# Varying an antibody Fv against a bacterial HicB-like antitoxin

The target is a bacterial HicB-like antitoxin domain-containing protein: MLYPAYVHIGDDQHAHGVTIPDFPGCFSAADEWEDLPHMIQEAAEVYFEGEDMPVPAPTPLEQLAANPEYQGGVWLLVDIDLSKLKVKAKRVNITMSENLLHEIDRYAEQYHMTRSGLLAQAADQYIHRKQSA

The starting antibody Fv, numbered sequentially along each chain, was: VH: QVQLVQSGAEVKKPGASVKVSCKASGYTFRYSAINWVRQAPGQGLEWMGLIILFFGFTNYAQKLQGRVTMTTDTSTSTAYMELRSLRSDDTAVYYCARGKGPRGLEYWGQGTLVTVSS VL: DIQMTQSPSSLSASVGDRVTITCKASQNTLGYSGWYQQKPGKAPKRLIYSVSNLDSGVPSRFSGSGSGTEFTLTISNLQPEDFATYYCQQLYSTKFTFGQGTKLEIK

The two are predicted to dock like this:
Amino acid sequence: MLYPAYVHIGDDQHAHGVTIPDFPGCFSAADEWEDLPHMIQEAAEVYFEGEDMPVPAPTPLEQLAANPEYQGGVWLLVDIDLSKLKVKAKRVNITMSENLLHEIDRYAEQYHMTRSGLLAQAADQYIHRKQSA
Amino acid sequence: QVQLVQSGAEVKKPGASVKVSCKASGYTFRYSAINWVRQAPGQGLEWMGLIILFFGFTNYAQKLQGRVTMTTDTSTSTAYMELRSLRSDDTAVYYCARGKGPRGLEYWGQGTLVTVSS
Amino acid sequence: DIQMTQSPSSLSASVGDRVTITCKASQNTLGYSGWYQQKPGKAPKRLIYSVSNLDSGVPSRFSGSGSGTEFTLTISNLQPEDFATYYCQQLYSTKFTFGQGTKLEIK
């Protein structure tokens, strides 16, 4: 899955430093550009190792790029293999209308997602949307 | 398993600098962040900044920009926090702390009292 | 930076009481919030991480809840050892921010 990564470009004395906005407190770095995708994947795997929470969905790059707190670096889209992240899911029972569930299942099938994956992503996006109150 | 051991208490005059050390043992993940948090007498916790132990990336609290420098010695797994141009209101206990991002700050050093007095 | 407003700043209660401490953040923190207990002369101790997960060894009378910008710590059936100062904490991007603290004292 593609995630925005914010890269502070290094030089002869400094590694390329990376933050992943959707993974707060997740840091990676590499001395060489060619190593950076591997180092980012490793950092994500360690970040989620033994965690009991779902992996956050990626935030649209347009939204992140508009944030003035990101300065002095460049944006990169990185493919993170989520199947290698150690995430514990909790089983819950929910009730919803049959029509809505059918729409959820059709959408999930179209985009190669699970029912629970789609619901978790949708809930995460709704919870973290900007609110006026 | 993870332990953070800090350097001892210091007494400084206004205008001086102080450098506090934090030795990490146990787990030494390359991208581990050491956070520095201070607490003035009778006051709350104030986050000062962080450093990534093995490659020196830093992010400082805006209030302290220009006065604080954080460094590491990767060969000893030690982080350092240096605060310059000390003032009396820098009197505080300085903590190093570490955690895995989703879990906040799980491991704390014992604290280092820095007293700034004339 | 995220601004944190923790309330109340102090609270008097008796053993056996139920108390609630509230923390409001200036921005949505994606659920990376926690609660810390501090006793005099000691480093803070993590109680709750990721809104509602109890740290190992924390009694079940402690609970956390909330979402978006508002988070609460509830302590039911207060015990003598629970009288301490409590801090909320938020993680946003790479920065931690603490609430100003709530001193919980025995009445």

All structures and binding outcomes here were predicted computationally, and none was measured in an assay.

## 1. Heavy-chain R30G + Y31R

The binder with heavy-chain R30G + Y31R was predicted to be a far weaker hit than the starting design. Arg30 had rested on target Met39, and Tyr31 on target Phe27, Ser28, Met39 and Ala43. No reliable pose emerged. Removing one side chain and putting a charge on this largely nonpolar patch may both have hurt.

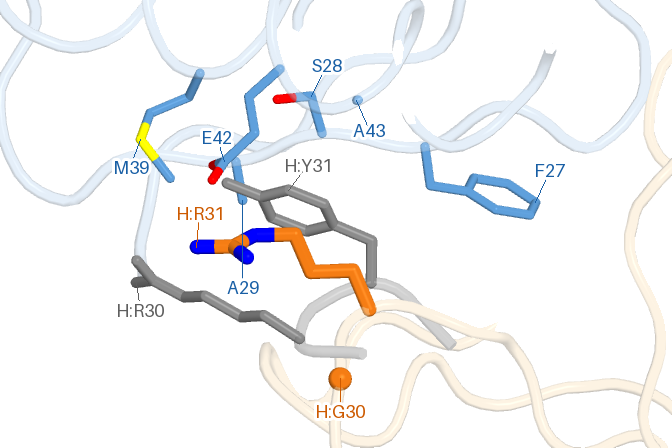
Heavy-chain R30G + Y31R, overlaid on the earlier pose near target Phe27 and Met39, with old side chains gray, new ones orange and target residues blue. Here and below, any dashes link polar atoms that lie close in one sampled model; the discussion ignores those that don't recur across predictions.

## 2. Heavy-chain F57I + R103Y, light-chain S93G

With heavy-chain F57I + R103Y and light-chain S93G, predicted binding fell sharply. Phe57 had touched target His8, Ser93 had hydrogen-bonded to target Gly25 through its backbone, and Arg103 had bonded to target Gly50 and Glu51. The new pose was uncertain, but tyrosine cannot replace arginine's salt bridge to Glu51, one plausible cost.

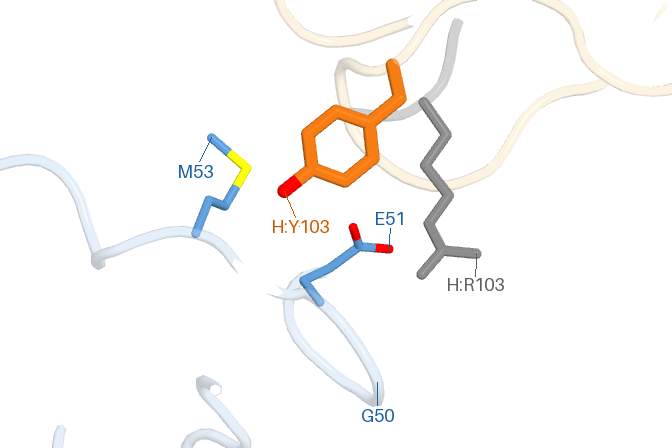
Heavy-chain R103Y, overlaid on the earlier pose beside target Gly50, Glu51 and Met53.

## 3. Heavy-chain G101A + P102F, light-chain Y32R

Carrying heavy-chain G101A + P102F and light-chain Y32R, the modelled complex appeared much less stable. Gly101 had only grazed the target, while Pro102 lay against target Tyr47, Glu51 and Met53, and Tyr32 against target Pro24 and Met53. No convincing pose remained. Extra bulk and charge may have disrupted the packing around Met53.

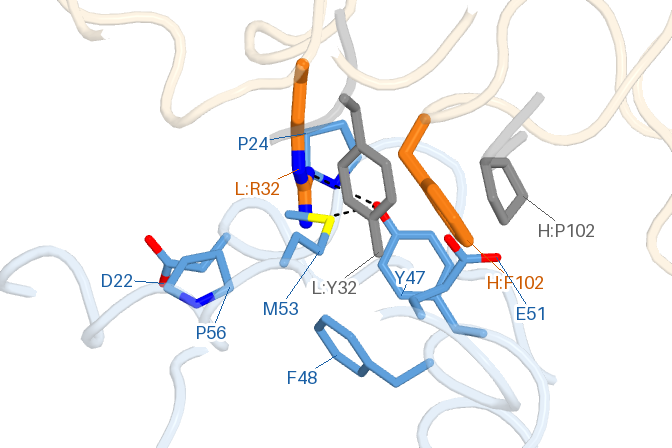
Light-chain Y32R and heavy-chain P102F near target Pro24, Tyr47 and Met53.

## 4. Heavy-chain Y31L + P102K

Heavy-chain Y31L + P102K gave a weaker predicted hit, again without a dependable pose. Leucine lacks the broad ring that had reached target Phe27 and Met39. Lysine gives up the rigidity of the proline beside target Tyr47. Either loss could have mattered.

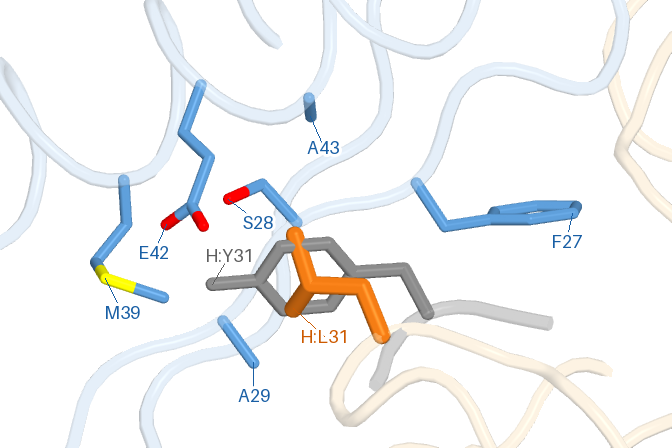
Heavy-chain Y31L near target Phe27, Met39 and Ala43.

## 5. Heavy-chain A33Q + I52P, light-chain L91V

Heavy-chain A33Q + I52P with light-chain L91V lowered predicted binding. Ile52 had leaned on target Phe27, which Ala33 just brushed, and Leu91 had covered target Pro24. The variant could not be placed confidently. Proline may have distorted CDR-H2, and valine may have been too short.

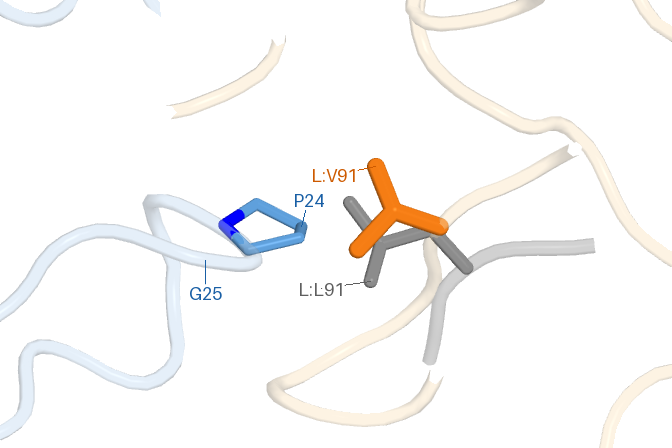
Light-chain L91V beside target Pro24 and Gly25.

## 6. Light-chain L30P + G31S

With light-chain L30P + G31S, the complex was predicted to be less stable. Neither original residue had held a consistent target contact, and the new pose was unreliable, so contacts did not explain the decline. The shape of CDR-L1 may have changed.

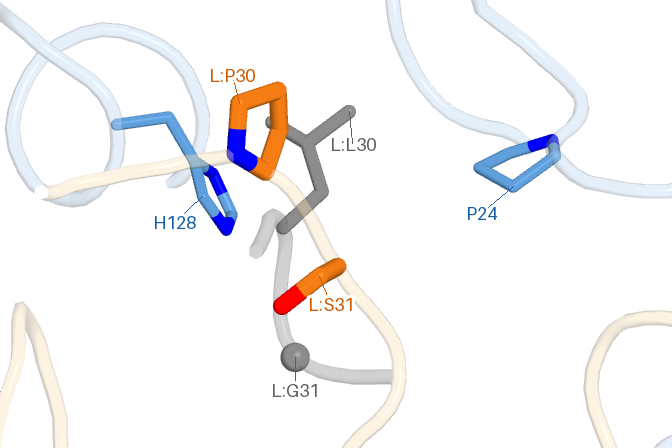
Light-chain L30P + G31S, overlaid on the earlier pose with target Pro24 and His128.

## 7. Heavy-chain R30F + P102Y, light-chain L30Y

The binder with heavy-chain R30F + P102Y and light-chain L30Y was a much weaker predicted hit, with no trustworthy pose. Large rings replaced the arginine on target Met39, the proline against target Tyr47 and a leucine without steady contacts. Every variant replacing Pro102 had now fared worse, suggesting that its compact ring mattered, although other swaps always came along.

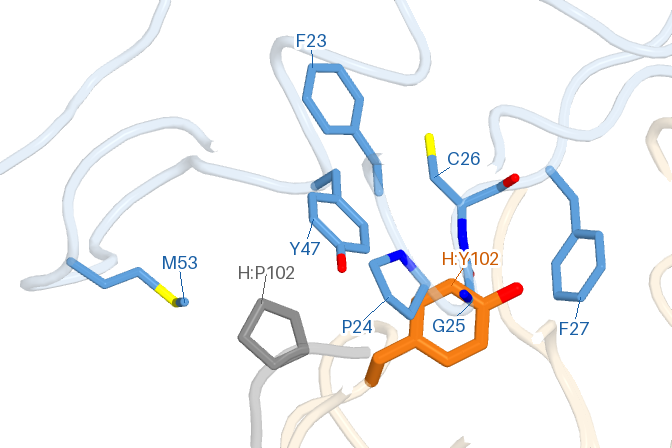
Heavy-chain P102Y, overlaid on the earlier pose near target Pro24, Tyr47 and Met53.

## 8. Heavy-chain F29Y + Y31F + F55Y

Heavy-chain F29Y + Y31F + F55Y raised predicted binding, and this variant became the working design. Each swap kept a ring and changed only a hydroxyl. Tyr29 stayed on target Val46 and Tyr55 on target Ala29, while Phe31 kept tyrosine's contacts and added Ala29. Phenylalanine may have sat better on that nonpolar patch, but the gain belonged to the three swaps together.

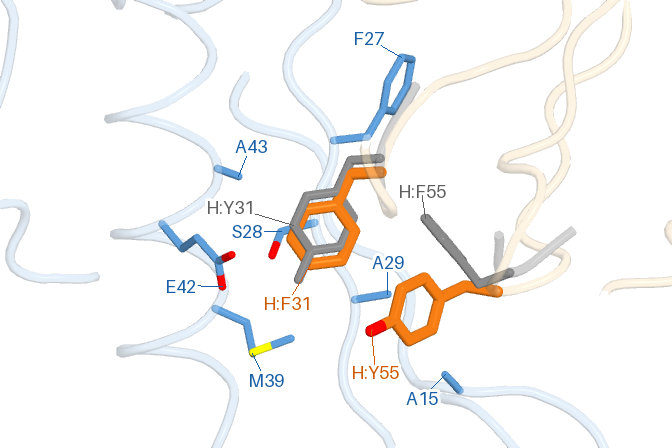
Heavy-chain Y31F + F55Y near target Phe27, Ala29 and Met39.

## 9. Heavy-chain I52L, light-chain S93L

Carrying heavy-chain I52L and light-chain S93L, the modelled complex appeared more stable than the working design, and both swaps were kept. Leu52 stayed against target Phe27. Leu93 preserved serine's backbone hydrogen bond to target Gly25 and also reached target Glu69, so broader packing may have helped.

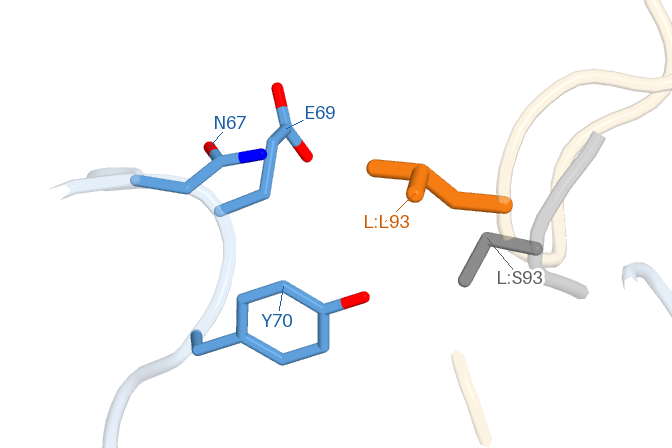
Light-chain S93L near target Asn67, Glu69 and Tyr70.

## 10. Light-chain S33V + L93N

Light-chain S33V + L93N made a weaker predicted hit than the working design. Asn93 kept the bond to target Gly25 but traded packing on target Glu69 for packing and a hydrogen bond with target Tyr70. Neither residue at position 33 consistently touched the target. Either that trade or an indirect effect of valine could have been responsible.

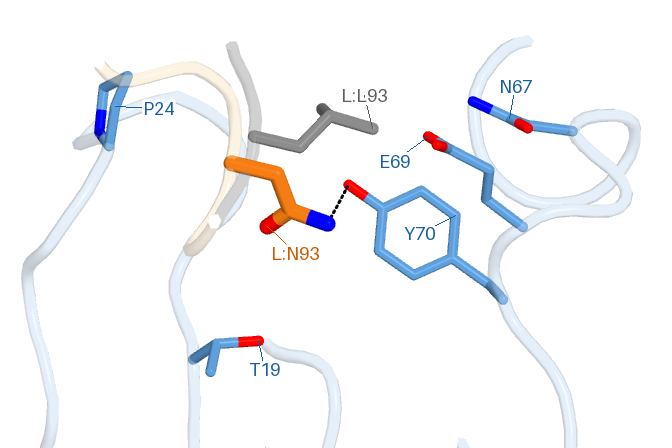
Light-chain L93N near target Glu69 and Tyr70.

## 11. Heavy-chain Y55F + R103N

Predicted binding dropped with heavy-chain Y55F + R103N. Phe55 met target Ala15 and Ala29 just as tyrosine had. Short, neutral Asn103, however, lost the salt bridge to target Glu51 and the hydrogen bond to target Gly50's backbone, making it the likelier cause. Heavy-chain Lys100 also let go of target Tyr47.

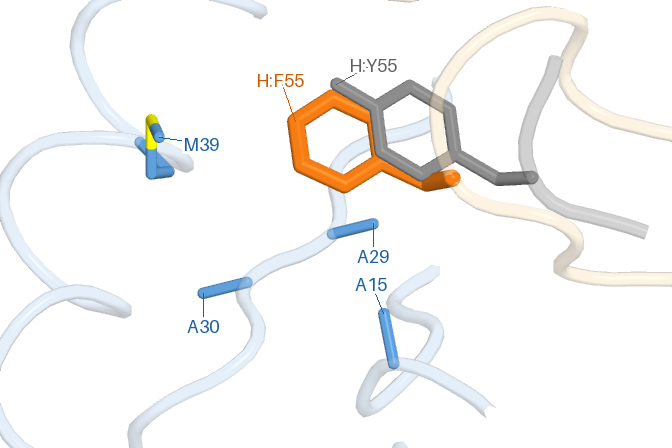
Heavy-chain Y55F beside target Ala15 and Ala29.

## 12. Heavy-chain Y29F + L50I + F57L

With heavy-chain Y29F + L50I + F57L, the predicted complex was far less stable. Ile50 lost leucine's hold on target Phe27. Leu57 touched target Phe27 and Ala29 but gave up the ring's contacts with target His8, Gly17 and Thr19. The pose shifted, and Phe29 added target Glu49 and Asp124 to its Val46 contact. These gains apparently could not offset poorer coverage of the target's strands.

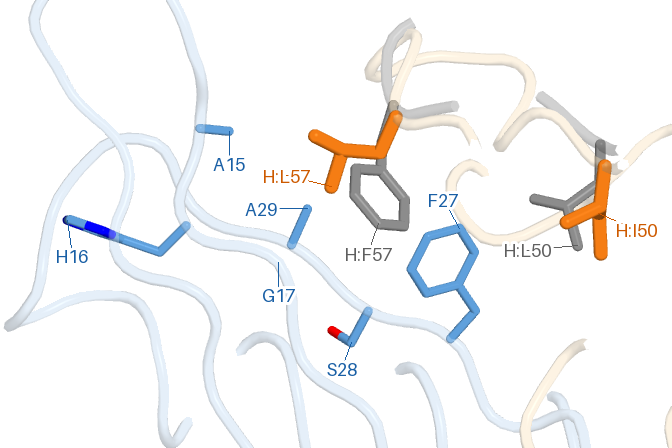
Heavy-chain F57L + L50I near target Gly17, Phe27 and Ala29, with the old binder overlaid on the new pose.

## 13. Heavy-chain Y29F + Y55W + K100N

The binder with heavy-chain Y29F + Y55W + K100N was a weaker predicted hit. Phe29 stayed on target Val46, and the larger Trp55 extended to target Ala30 and Met39. Lys100 had hydrogen-bonded to the backbone of target Val46, Tyr47 and Glu49 and formed a salt bridge with target Glu51. Asparagine kept only the Val46 bond, a loss that probably outweighed the extra packing.

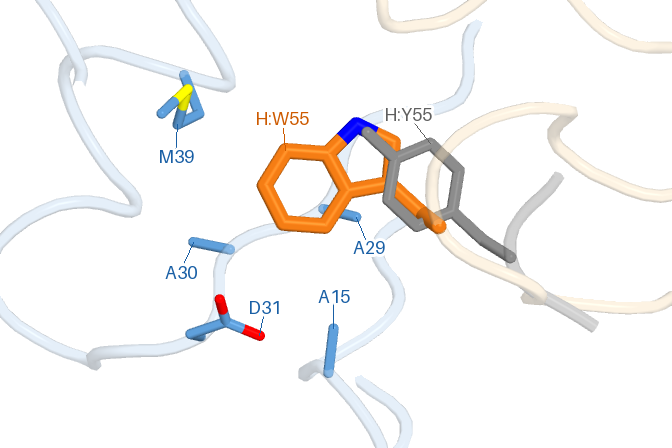
Heavy-chain Y55W near target Ala15, Ala29, Ala30 and Met39.

## 14. Heavy-chain F31Y + F54L

Heavy-chain F31Y + F54L reduced predicted binding. Tyr31 hydrogen-bonded to target Glu42, where phenylalanine had packed, and kept its other contacts. Position 54 had no stable target contact either way. The new bond may not have repaid the cost of stripping water from the hydroxyl, though Leu54 could have acted indirectly.

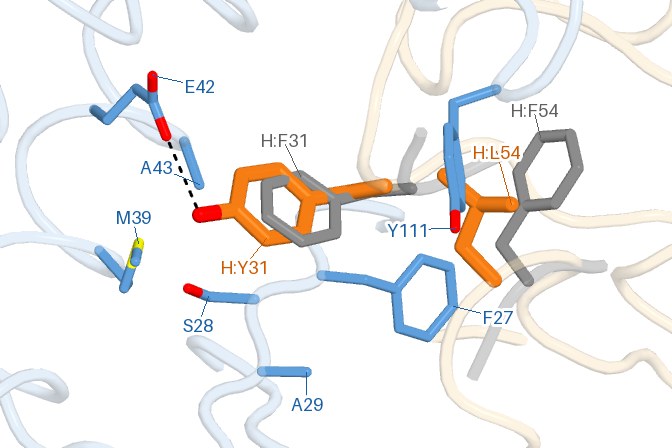
Heavy-chain F31Y + F54L, shown with target Phe27, Met39, Glu42 and Tyr111.

## 15. Heavy-chain G101T, light-chain L93N + T94D

Carrying heavy-chain G101T and light-chain L93N + T94D, the modelled complex appeared more stable and became the working design. Thr101 settled against target Gly25, which glycine had only skimmed. Asn93 exchanged leucine's packing on target Glu69 for a hydrogen bond and lost the backbone bond to Gly25. Asp94 picked up a bond to Gly25's backbone while keeping threonine's contacts with target Thr19 and Phe27. L93N had also featured in weaker variant 10, so its value may depend on the accompanying swaps.

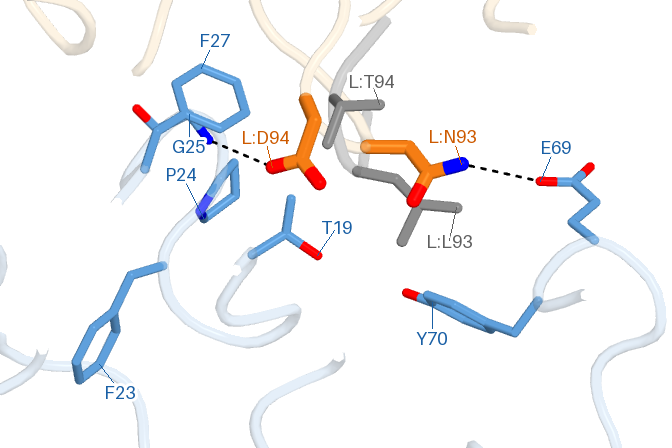
Light-chain L93N + T94D near target Thr19, Gly25, Phe27 and Glu69.

## 16. Heavy-chain F54L, light-chain Y32F + L91E

Heavy-chain F54L with light-chain Y32F + L91E gave a far weaker predicted hit. Position 54 still made no steady contact. Phe32 kept packing on target Pro24 and Met53 but could not retain tyrosine's hydrogen bond to target Tyr47. Glu91 hardly reached target Pro24 and Gly25, a spot that probably suited nonpolar leucine better. The pose moved, and heavy-chain Lys100 lost its bonds to target Val46 and Glu49.

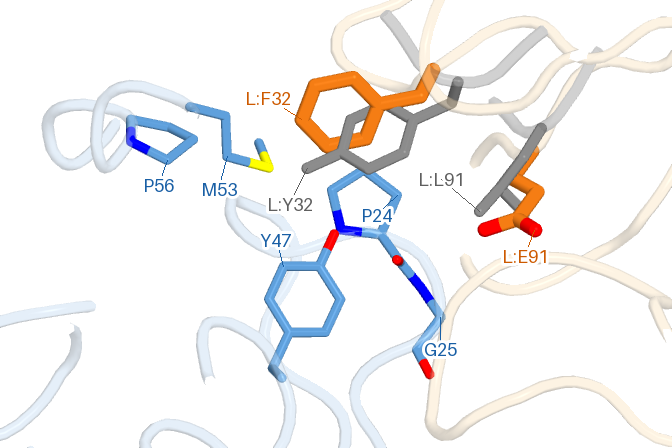
Light-chain Y32F + L91E near target Pro24, Gly25 and Tyr47.

## The resulting design

Variant 15 was the best overall, with a confidently modelled interface and far better predicted binding than the start. It carried heavy-chain F29Y + Y31F + I52L + F55Y + G101T and light-chain S93N + T94D.

Its sequence was: VH: QVQLVQSGAEVKKPGASVKVSCKASGYTYRFSAINWVRQAPGQGLEWMGLILLFYGFTNYAQKLQGRVTMTTDTSTSTAYMELRSLRSDDTAVYYCARGKTPRGLEYWGQGTLVTVSS VL: DIQMTQSPSSLSASVGDRVTITCKASQNTLGYSGWYQQKPGKAPKRLIYSVSNLDSGVPSRFSGSGSGTEFTLTISNLQPEDFATYYCQQLYNDKFTFGQGTKLEIK

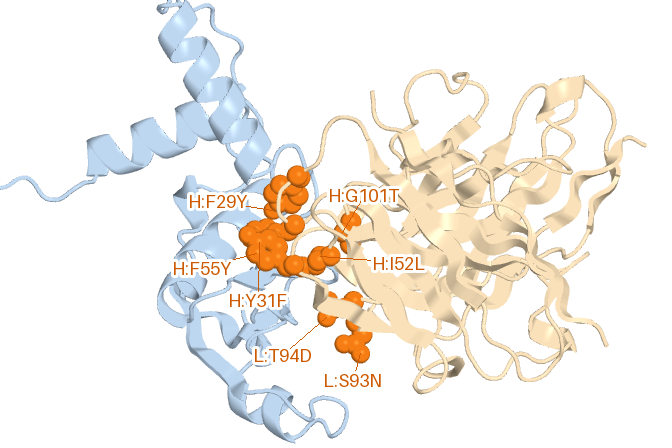
The final complex, with the target pale blue, the binder pale orange and side chains that differ from the start as orange spheres.

## What this target wants

The predictions favored rings and leucines over the target's strands and neighboring helix. Heavy-chain Phe31 covered target Ala29, Met39 and Ala43, Tyr29 met Val46, Tyr55 met Ala15 and Ala29, and Leu50, Leu52 and Phe57 gathered around Phe27.

They also favored long, positive side chains facing the target's acidic residues: heavy-chain Arg30 at Glu42, and Lys100 and Arg103 at Glu51, with compact Pro102 against Tyr47 and Met53.

Around target Pro24 and Gly25, the preferred combination was heavy-chain Thr101, nonpolar light-chain Leu91 and hydrogen-bonding light-chain Asp94. Nearby, light-chain Tyr32 bonded to target Tyr47 and Asn93 to target Glu69.

Because swaps always came in groups, each preference is an inference. The predictions argued against neutralizing heavy-chain 100 or 103, enlarging 102, removing the rings at 31 or 57, or putting a charge at light-chain 32 or 91. New contacts often failed to compensate when these established ones were lost.